The starting design was an antibody Fv set against a DUF4258 domain-containing protein from Burkholderiales.

Target: MTHAERSHTKRRLAERYGLEVSSDDLFKMAKALAHGQATLIAKQSRGVDHWLLDYQGLQLRLVFDRQRRSIITALPPLP

Starting design: VH: QVQLQESGPGLVEPSGTLSLTCAVSGGSISRSDFLTWVRQTPGTGLEWIGEIAFSGRTRYNPSLKSRVTISVDKSKNQFSLKLSSVIAADTAAYYCARSRISSRGFDYWGQGTLVTVSS VL: DIQMTQSPSSLSASVGDRVSITCRASQNINSYLNWYQQKPGKAPKLLINAASTLGSGVPSRVSGSGSGTDFTLTISSLQSEDFATYYCQQYKGGRFTFGQGTKVEIK

This is the structural model for those sequences.
Amino acid sequence: MTHAERSHTKRRLAERYGLEVSSDDLFKMAKALAHGQATLIAKQSRGVDHWLLDYQGLQLRLVFDRQRRSIITALPPLP
Amino acid sequence: QVQLQESGPGLVEPSGTLSLTCAVSGGSISRSDFLTWVRQTPGTGLEWIGEIAFSGRTRYNPSLKSRVTISVDKSKNQFSLKLSSVIAADTAAYYCARSRISSRGFDYWGQGTLVTVSS
Amino acid sequence: DIQMTQSPSSLSASVGDRVSITCRASQNINSYLNWYQQKPGKAPKLLINAASTLGSGVPSRVSGSGSGTDFTLTISSLQSEDFATYYCQQYKGGRFTFGQGTKVEIK
């Protein structure tokens, strides 16, 4: 994850989920996604997909780049 | 070392509003903190009421959501609970407690305060 | 909602006994389960987080195990300070729920 991607994802998690996470939390989330420990919601182009991750009992919608093993952003919770 | 202490009226009339404050001392409310309200009766046991994150974002027990408000005052290092339209079944010991995003165990608890709903 | 059922509701034991308390979830909660100890007139105290991780200051005679739906709290050699009521609590869903409690009494 680039510094920009970490900063952006932290901001979106705070805005959309009310979560103040550390970089260590983001690395744990990315590791879980890279190991397929989440539910695929939607495929997107170029291996960038939408996932539902259960992190500490919270359901997070995350955009994940499989090739770079990197979280791009957090999407709003499903309606 | 963080300490939590509940305060508020111990007696509330039916249909009134239960209002409690949790004061945090021995440290500041952290960005990674969740403050939780839990209540307990001998008959119903422990029941989670809801939580508030440092950001002010709340999550409530669906069975209480229409009547509950949790808020935070960062300048006073305090959280509050308001439960409206109270009934006898709301009589309980009320606790505030803390968890963190990295661990969802309630590692600090207040001593609890009894609130009685009675006419 | 995820219901948590503890067994037994109470037990009698002597100092030095090995005791086990079980907790069953109505659906898979992974390892998102806490154990608490509560003495009369006191707030609950965290013993175990995430099914098996000991809380701060918790003696090594206390252990937790299990995942999915079935969980166990074990005290390998009961001490006088362990006579209390024990609660499990799940945090998998958006609503946390507690077991009904297990009272551990002096025989």

Residues are numbered sequentially along each chain, without an antibody numbering scheme. All structures and effects on binding come from computation, not experiment.

The antibody covered two patches. At the end of a target helix and the loop after it, heavy-chain R31 lay against target E20 and heavy-chain F34 against L19, while heavy-chain S55 and R57 hydrogen-bonded to the backbone from R16 to G18.

The other patch was the target's hairpin from D54 to L58. Heavy-chain I101 rested on its Y55 and L58, and heavy-chain S102 and R104 and light-chain Y32 and Y91 surrounded Q56 in the turn. Light-chain K92 formed a salt bridge with target D54.

## Design 1: heavy-chain 31 and light-chain 32

Heavy-chain R31->S + light-chain Y32->K ranked worse than the start, which remained the running best. The arginine had touched target E20, and the tyrosine had covered target D54, Q56 and G57 while hydrogen-bonding to the D54 backbone. The variant could not be placed reliably, and neither mutation could be blamed individually.

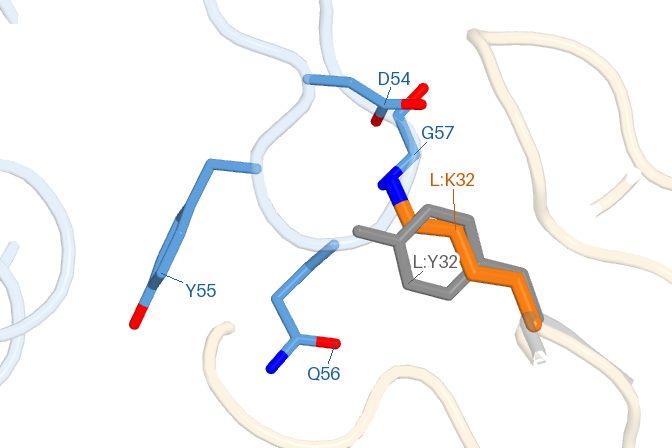
Light-chain Y32->K laid onto the earlier pose near target D54 to G57, with the old side chain gray, the new one orange and the target blue. The close-ups each come from a single predicted structure, whose polar contacts are dashed; some don't hold up in repeat predictions, and the text doesn't count them.

## Design 2: heavy-chain 53

Heavy-chain A53->F was predicted to be helpful and became the running best. Alanine had only grazed target G18, whereas phenylalanine reached target L19 and L58. Covering a leucine from each patch with a nonpolar ring probably outweighed the packing that light-chain Y32 lost against target D54.

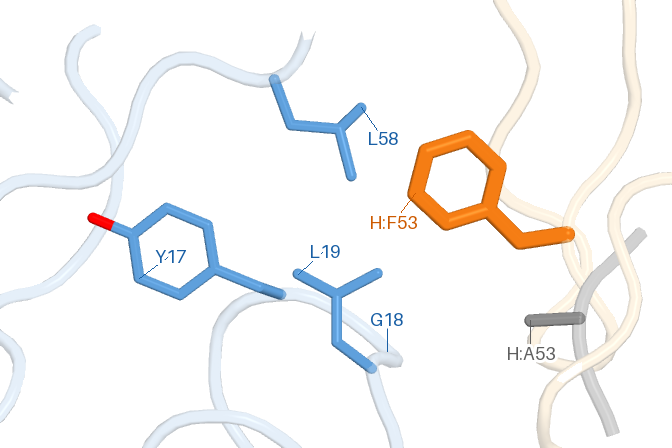
Heavy-chain A53->F with target Y17, G18, L19 and L58.

## Design 3: heavy-chain 31 and 104

With heavy-chain R31->M + R104->I, the antibody was far less likely to bind, by the model. The arginines had contacted target E20 and Q56, respectively, with R104 hydrogen-bonding to the Q56 backbone. Neither replacement side chain can donate a hydrogen bond. No dependable pose emerged, and the two effects could not be separated.

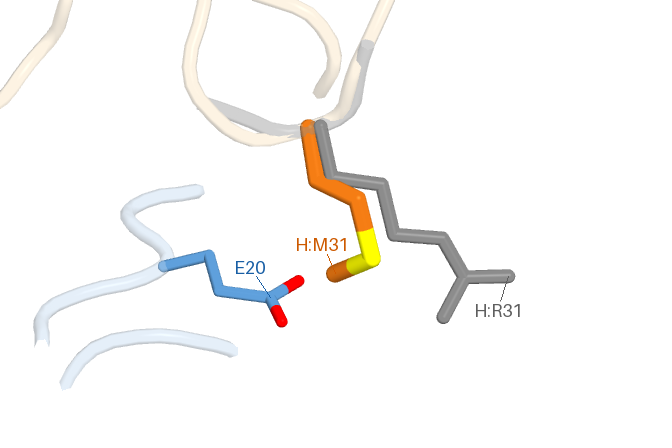
Heavy-chain R31->M laid onto the earlier pose beside target E20.

## Design 4: heavy-chain 101

Heavy-chain I101->S ranked far worse than the running best. Isoleucine, in CDR-H3, had pressed against target Y55, and with serine the binding arrangement became uncertain. A small polar side chain probably left that aromatic surface without a nonpolar partner.

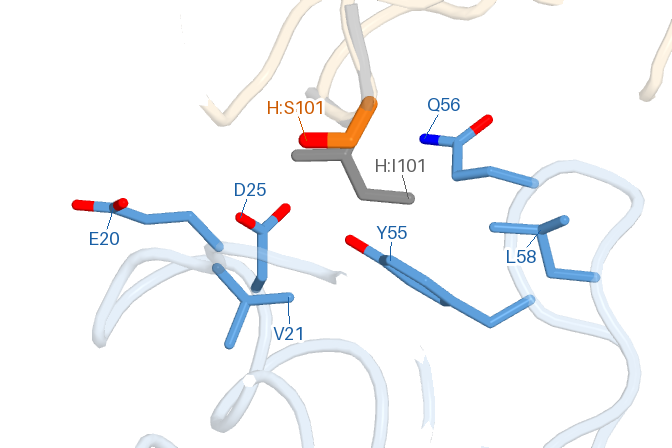
Heavy-chain I101->S laid onto the earlier pose near target V21, Y55, Q56 and L58.

## Design 5: heavy-chain 104

Heavy-chain R104->N was predicted to be very harmful. Arginine had lain along target Q56 and hydrogen-bonded to its backbone, while the variant had no clear placement. Asparagine can also donate hydrogen bonds, so the missing feature was probably arginine's reach or charge. This fitted the result with isoleucine in design 3.

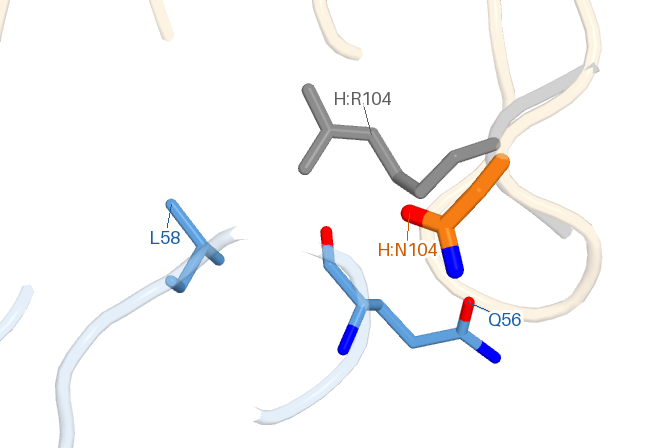
Heavy-chain R104->N laid onto the earlier pose with target Q56 and L58.

## Design 6: light-chain 91

Light-chain Y91->R made the design much less likely to bind, by the model. In the running best, the tyrosine sat against target Q56 and its backbone hydrogen-bonded to that of target G57. The variant's pose was unresolved. Arginine keeps the same backbone groups, suggesting that the lost ring or the added charge was responsible.

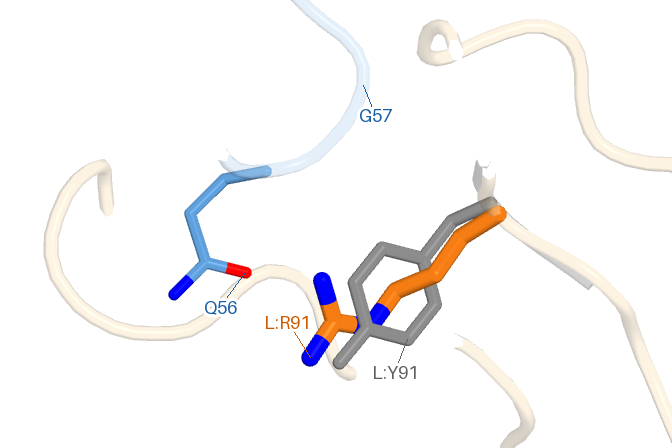
Light-chain Y91->R laid onto the earlier pose with target Q56 and G57.

## Design 7: heavy-chain 55

Heavy-chain S55->G ranked worse. Serine had rested on target G18, but the new glycine made no consistent contact with the target. Since G18 itself has no side chain, the antibody apparently needed to supply one to meet the exposed backbone there.

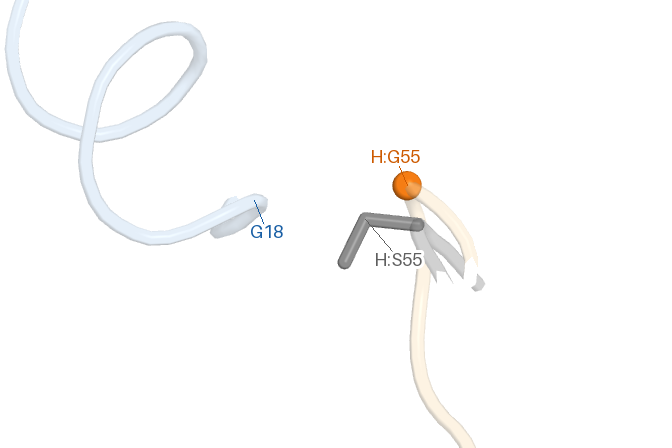
Heavy-chain S55->G beside target G18.

## Design 8: heavy-chain 102

A strongly harmful effect was predicted for heavy-chain S102->D. The serine had hydrogen-bonded to target Q56 through its own backbone, and the variant could not be positioned with any certainty. Aspartate may have disturbed the loop or been repelled by nearby target D25.

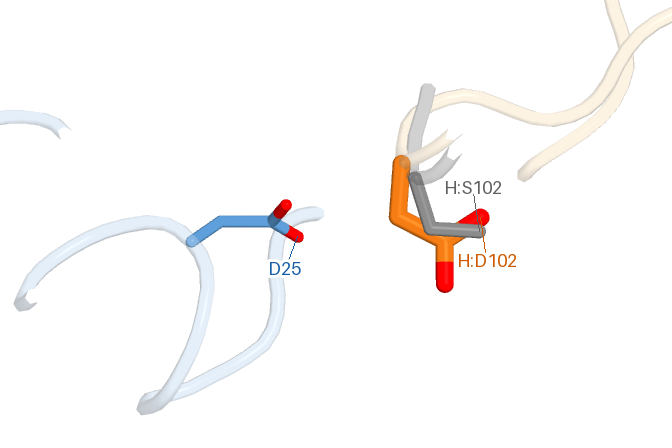
Heavy-chain S102->D laid onto the earlier pose near target D25.

## Design 9: heavy-chain 57

Heavy-chain R57->W ranked far worse. In the running best, this arginine only brushed target Y17, yet tryptophan left the complex without a reliable pose. So light a contact did not explain the loss, although a rigid double ring may not have fitted where a flexible side chain had.

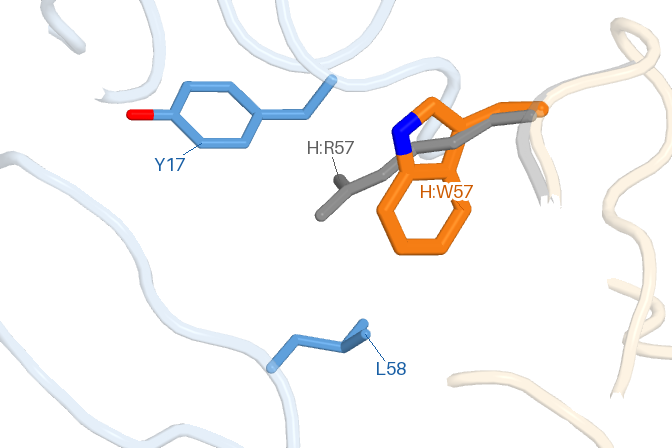
Heavy-chain R57->W laid onto the earlier pose with target Y17 and L58.

## Design 10: heavy-chain 102

Heavy-chain S102->G was much less likely to bind, by the model, and gave no trustworthy pose. Glycine could in principle have kept the backbone hydrogen bond to target Q56. Together with the aspartate result, this suggested that serine helped shape CDR-H3, with glycine perhaps too flexible and aspartate too large or too charged.

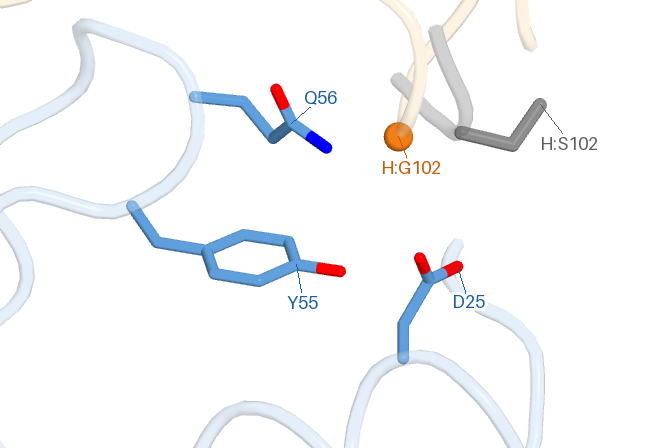
Heavy-chain S102->G laid onto the earlier pose near target D25, Y55 and Q56.

## Design 11: heavy-chain 34

Heavy-chain F34->W was predicted to be very harmful. Phenylalanine had contacted target L19 and L58, the same leucines covered by heavy-chain F53. The variant's placement was uncertain, plausibly because the larger ring crowded that shared space.

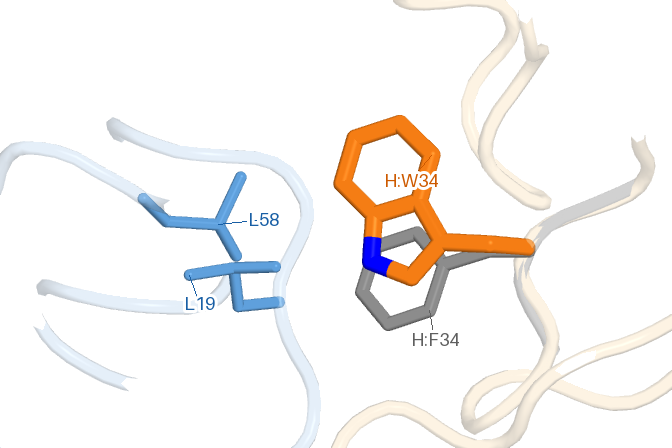
Heavy-chain F34->W laid onto the earlier pose with target L19 and L58.

## Design 12: heavy-chain 31

Heavy-chain R31->N ranked worse than the running best. Both side chains touched target E20, so the contact itself survived. The likely difference was arginine's positive charge beside the glutamate, which the serine and methionine tried earlier also lacked.

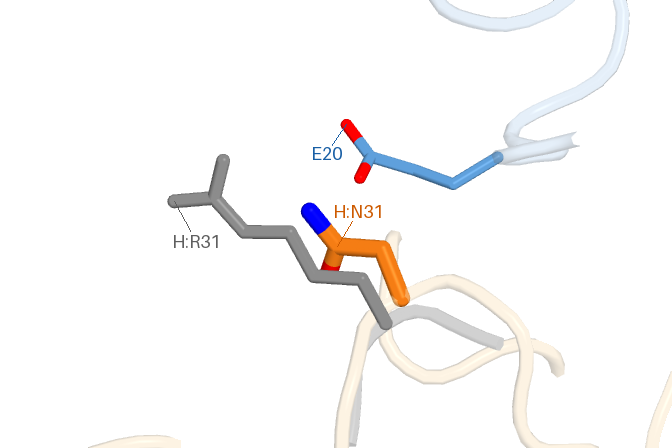
Heavy-chain R31->N beside target E20.

## Design 13: light-chain 32

By the model, light-chain Y32->G left the antibody far less likely to bind. Tyrosine had leaned on target Q56 and hydrogen-bonded to the backbone of target D54 and Q56. Glycine offers neither ring nor hydroxyl, and no clear pose remained. Made alone, this mutation pointed to the tyrosine as an anchor on the hairpin.

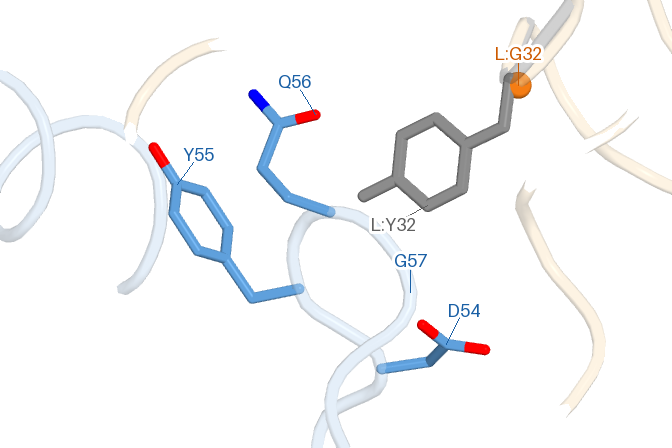
Light-chain Y32->G laid onto the earlier pose near target D54 to G57.

## Design 14: heavy-chain 55

Heavy-chain S55->N ranked better and replaced design 2 as the running best. Asparagine kept serine's contact with target G18 and added a hydrogen bond to the backbone of target E15, probably thanks to the longer reach of its amide. Heavy-chain F53 also settled onto target G18, and heavy-chain F54 onto target A14 and G18, although heavy-chain S102 lost its hydrogen bond to target Q56.

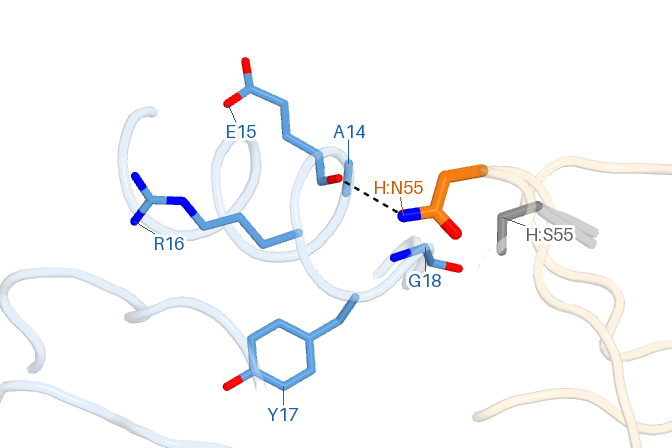
Heavy-chain S55->N with target A14 to G18.

## Design 15: heavy-chain 53 and light-chain 32

The pair heavy-chain F53->W + light-chain Y32->R was predicted to be severely harmful. Phenylalanine had covered target G18, L19 and L58, while tyrosine had lain over target Q56 and G57 and hydrogen-bonded to the Q56 backbone. The variant could not be placed reliably. Crowding by tryptophan, loss of the tyrosine ring, or both could have been the cause.

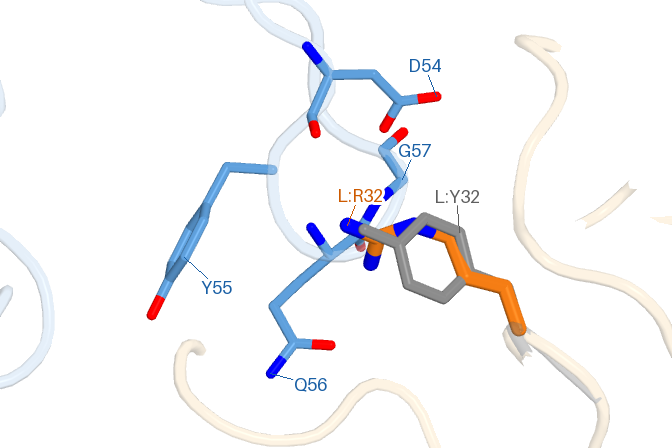
Light-chain Y32->R laid onto the earlier pose near target D54 to G57.

## Design 16: heavy-chain 101

Heavy-chain I101->L was more likely to bind, by the model, and was carried forward as the running best. Leucine retained isoleucine's contacts with target Y55 and Q56, reached target V21, and hydrogen-bonded to Q56 through its own backbone. Heavy-chain S102 regained its bond to target Q56, and heavy-chain R59 met target L58. Leucine is the same size as isoleucine but branches farther from the backbone, which probably suited this nonpolar site better.

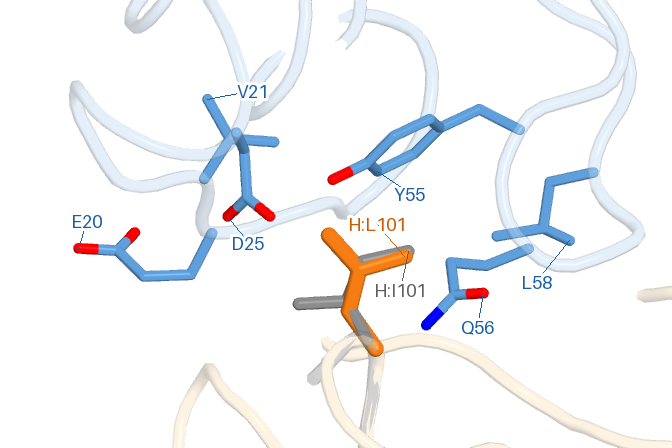
Heavy-chain I101->L with target V21, Y55, Q56 and L58.

## Design 17: heavy-chain 34 and 59

Heavy-chain F34->I + R59->M was predicted to be helpful and became the running best. Phenylalanine had sat against target L19 and L58, but isoleucine only skimmed L19. Methionine likewise touched target L58 more lightly than arginine had.

The gains appeared in CDR-L3. The backbones of light-chain G93 and G94 hydrogen-bonded to that of target G57, and the G93 backbone also bonded to target D54, while light-chain K92 lost its salt bridge to D54. Smaller side chains may have let the hairpin settle closer to the light chain, but neither mutation was tested alone.

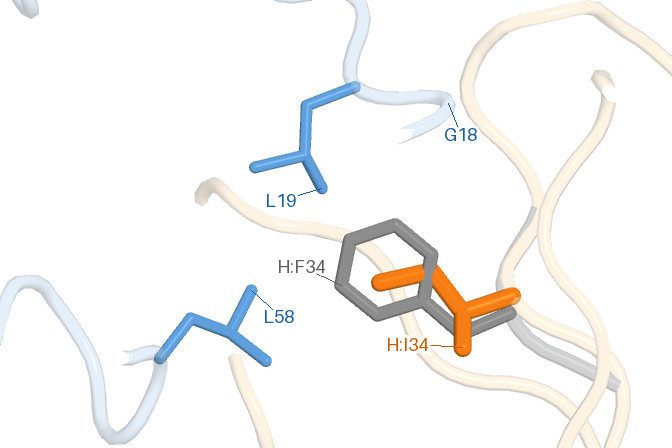
Heavy-chain F34->I with target G18, L19 and L58.

## Design 18: heavy-chain 54

Heavy-chain F54->Y was predicted to be harmless, ranking about level with the running best, and was not kept. Phenylalanine had contacted target A14, G18 and L19, whereas tyrosine only brushed G18. The contacts did not explain why this loss cost so little.

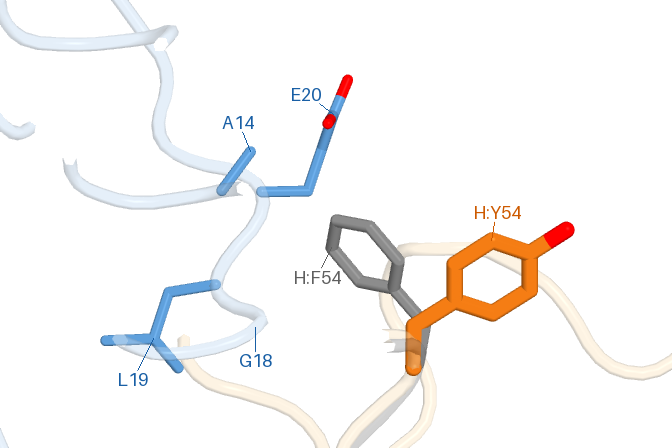
Heavy-chain F54->Y with target A14, G18, L19 and E20.

## The overall best and what the target wants

Design 17 was the overall best and ranked far better than the start, with a confidently predicted interface. It carried heavy-chain F34->I + A53->F + S55->N + R59->M + I101->L and an unchanged light chain.

Final design: VH: QVQLQESGPGLVEPSGTLSLTCAVSGGSISRSDILTWVRQTPGTGLEWIGEIFFNGRTMYNPSLKSRVTISVDKSKNQFSLKLSSVIAADTAAYYCARSRLSSRGFDYWGQGTLVTVSS VL: DIQMTQSPSSLSASVGDRVSITCRASQNINSYLNWYQQKPGKAPKLLINAASTLGSGVPSRVSGSGSGTDFTLTISSLQSEDFATYYCQQYKGGRFTFGQGTKVEIK

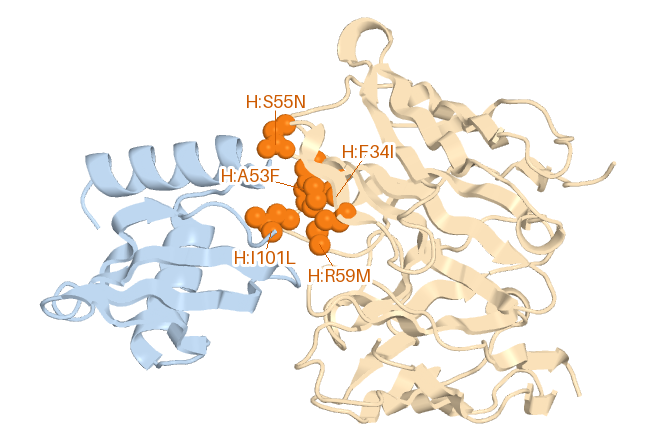
The whole final complex, with the target pale blue, the binder pale orange and the side chains that differ from the start as orange spheres.

At the target's hairpin, the predictions favored enclosing Q56 with tyrosines at light-chain 32 and 91, a long arginine at heavy-chain 104 and serine at heavy-chain 102. Light-chain G93 and G94 added backbone hydrogen bonds around the turn. The target's nonpolar surface was best served by phenylalanine at heavy-chain 53, over L19 and L58, and leucine at heavy-chain 101, against V21 and Y55.

Around the target's helix end, the predictions favored asparagine at heavy-chain 55 to reach the E15 backbone, and arginine at heavy-chain 31, which formed a salt bridge with E20 in the final design. Arginine was preferred at heavy-chain 57, near target Y17 and P77, while heavy-chain 54 accepted phenylalanine or tyrosine. Isoleucine and methionine at heavy-chain 34 and 59 were supported only as a pair.

The predictions argued against tryptophan at heavy-chain 34 or 57, glycine at heavy-chain 55 or 102, aspartate at heavy-chain 102 and serine at heavy-chain 101. They also disfavored giving up the arginines at heavy-chain 31 and 104 or either light-chain tyrosine beside target Q56.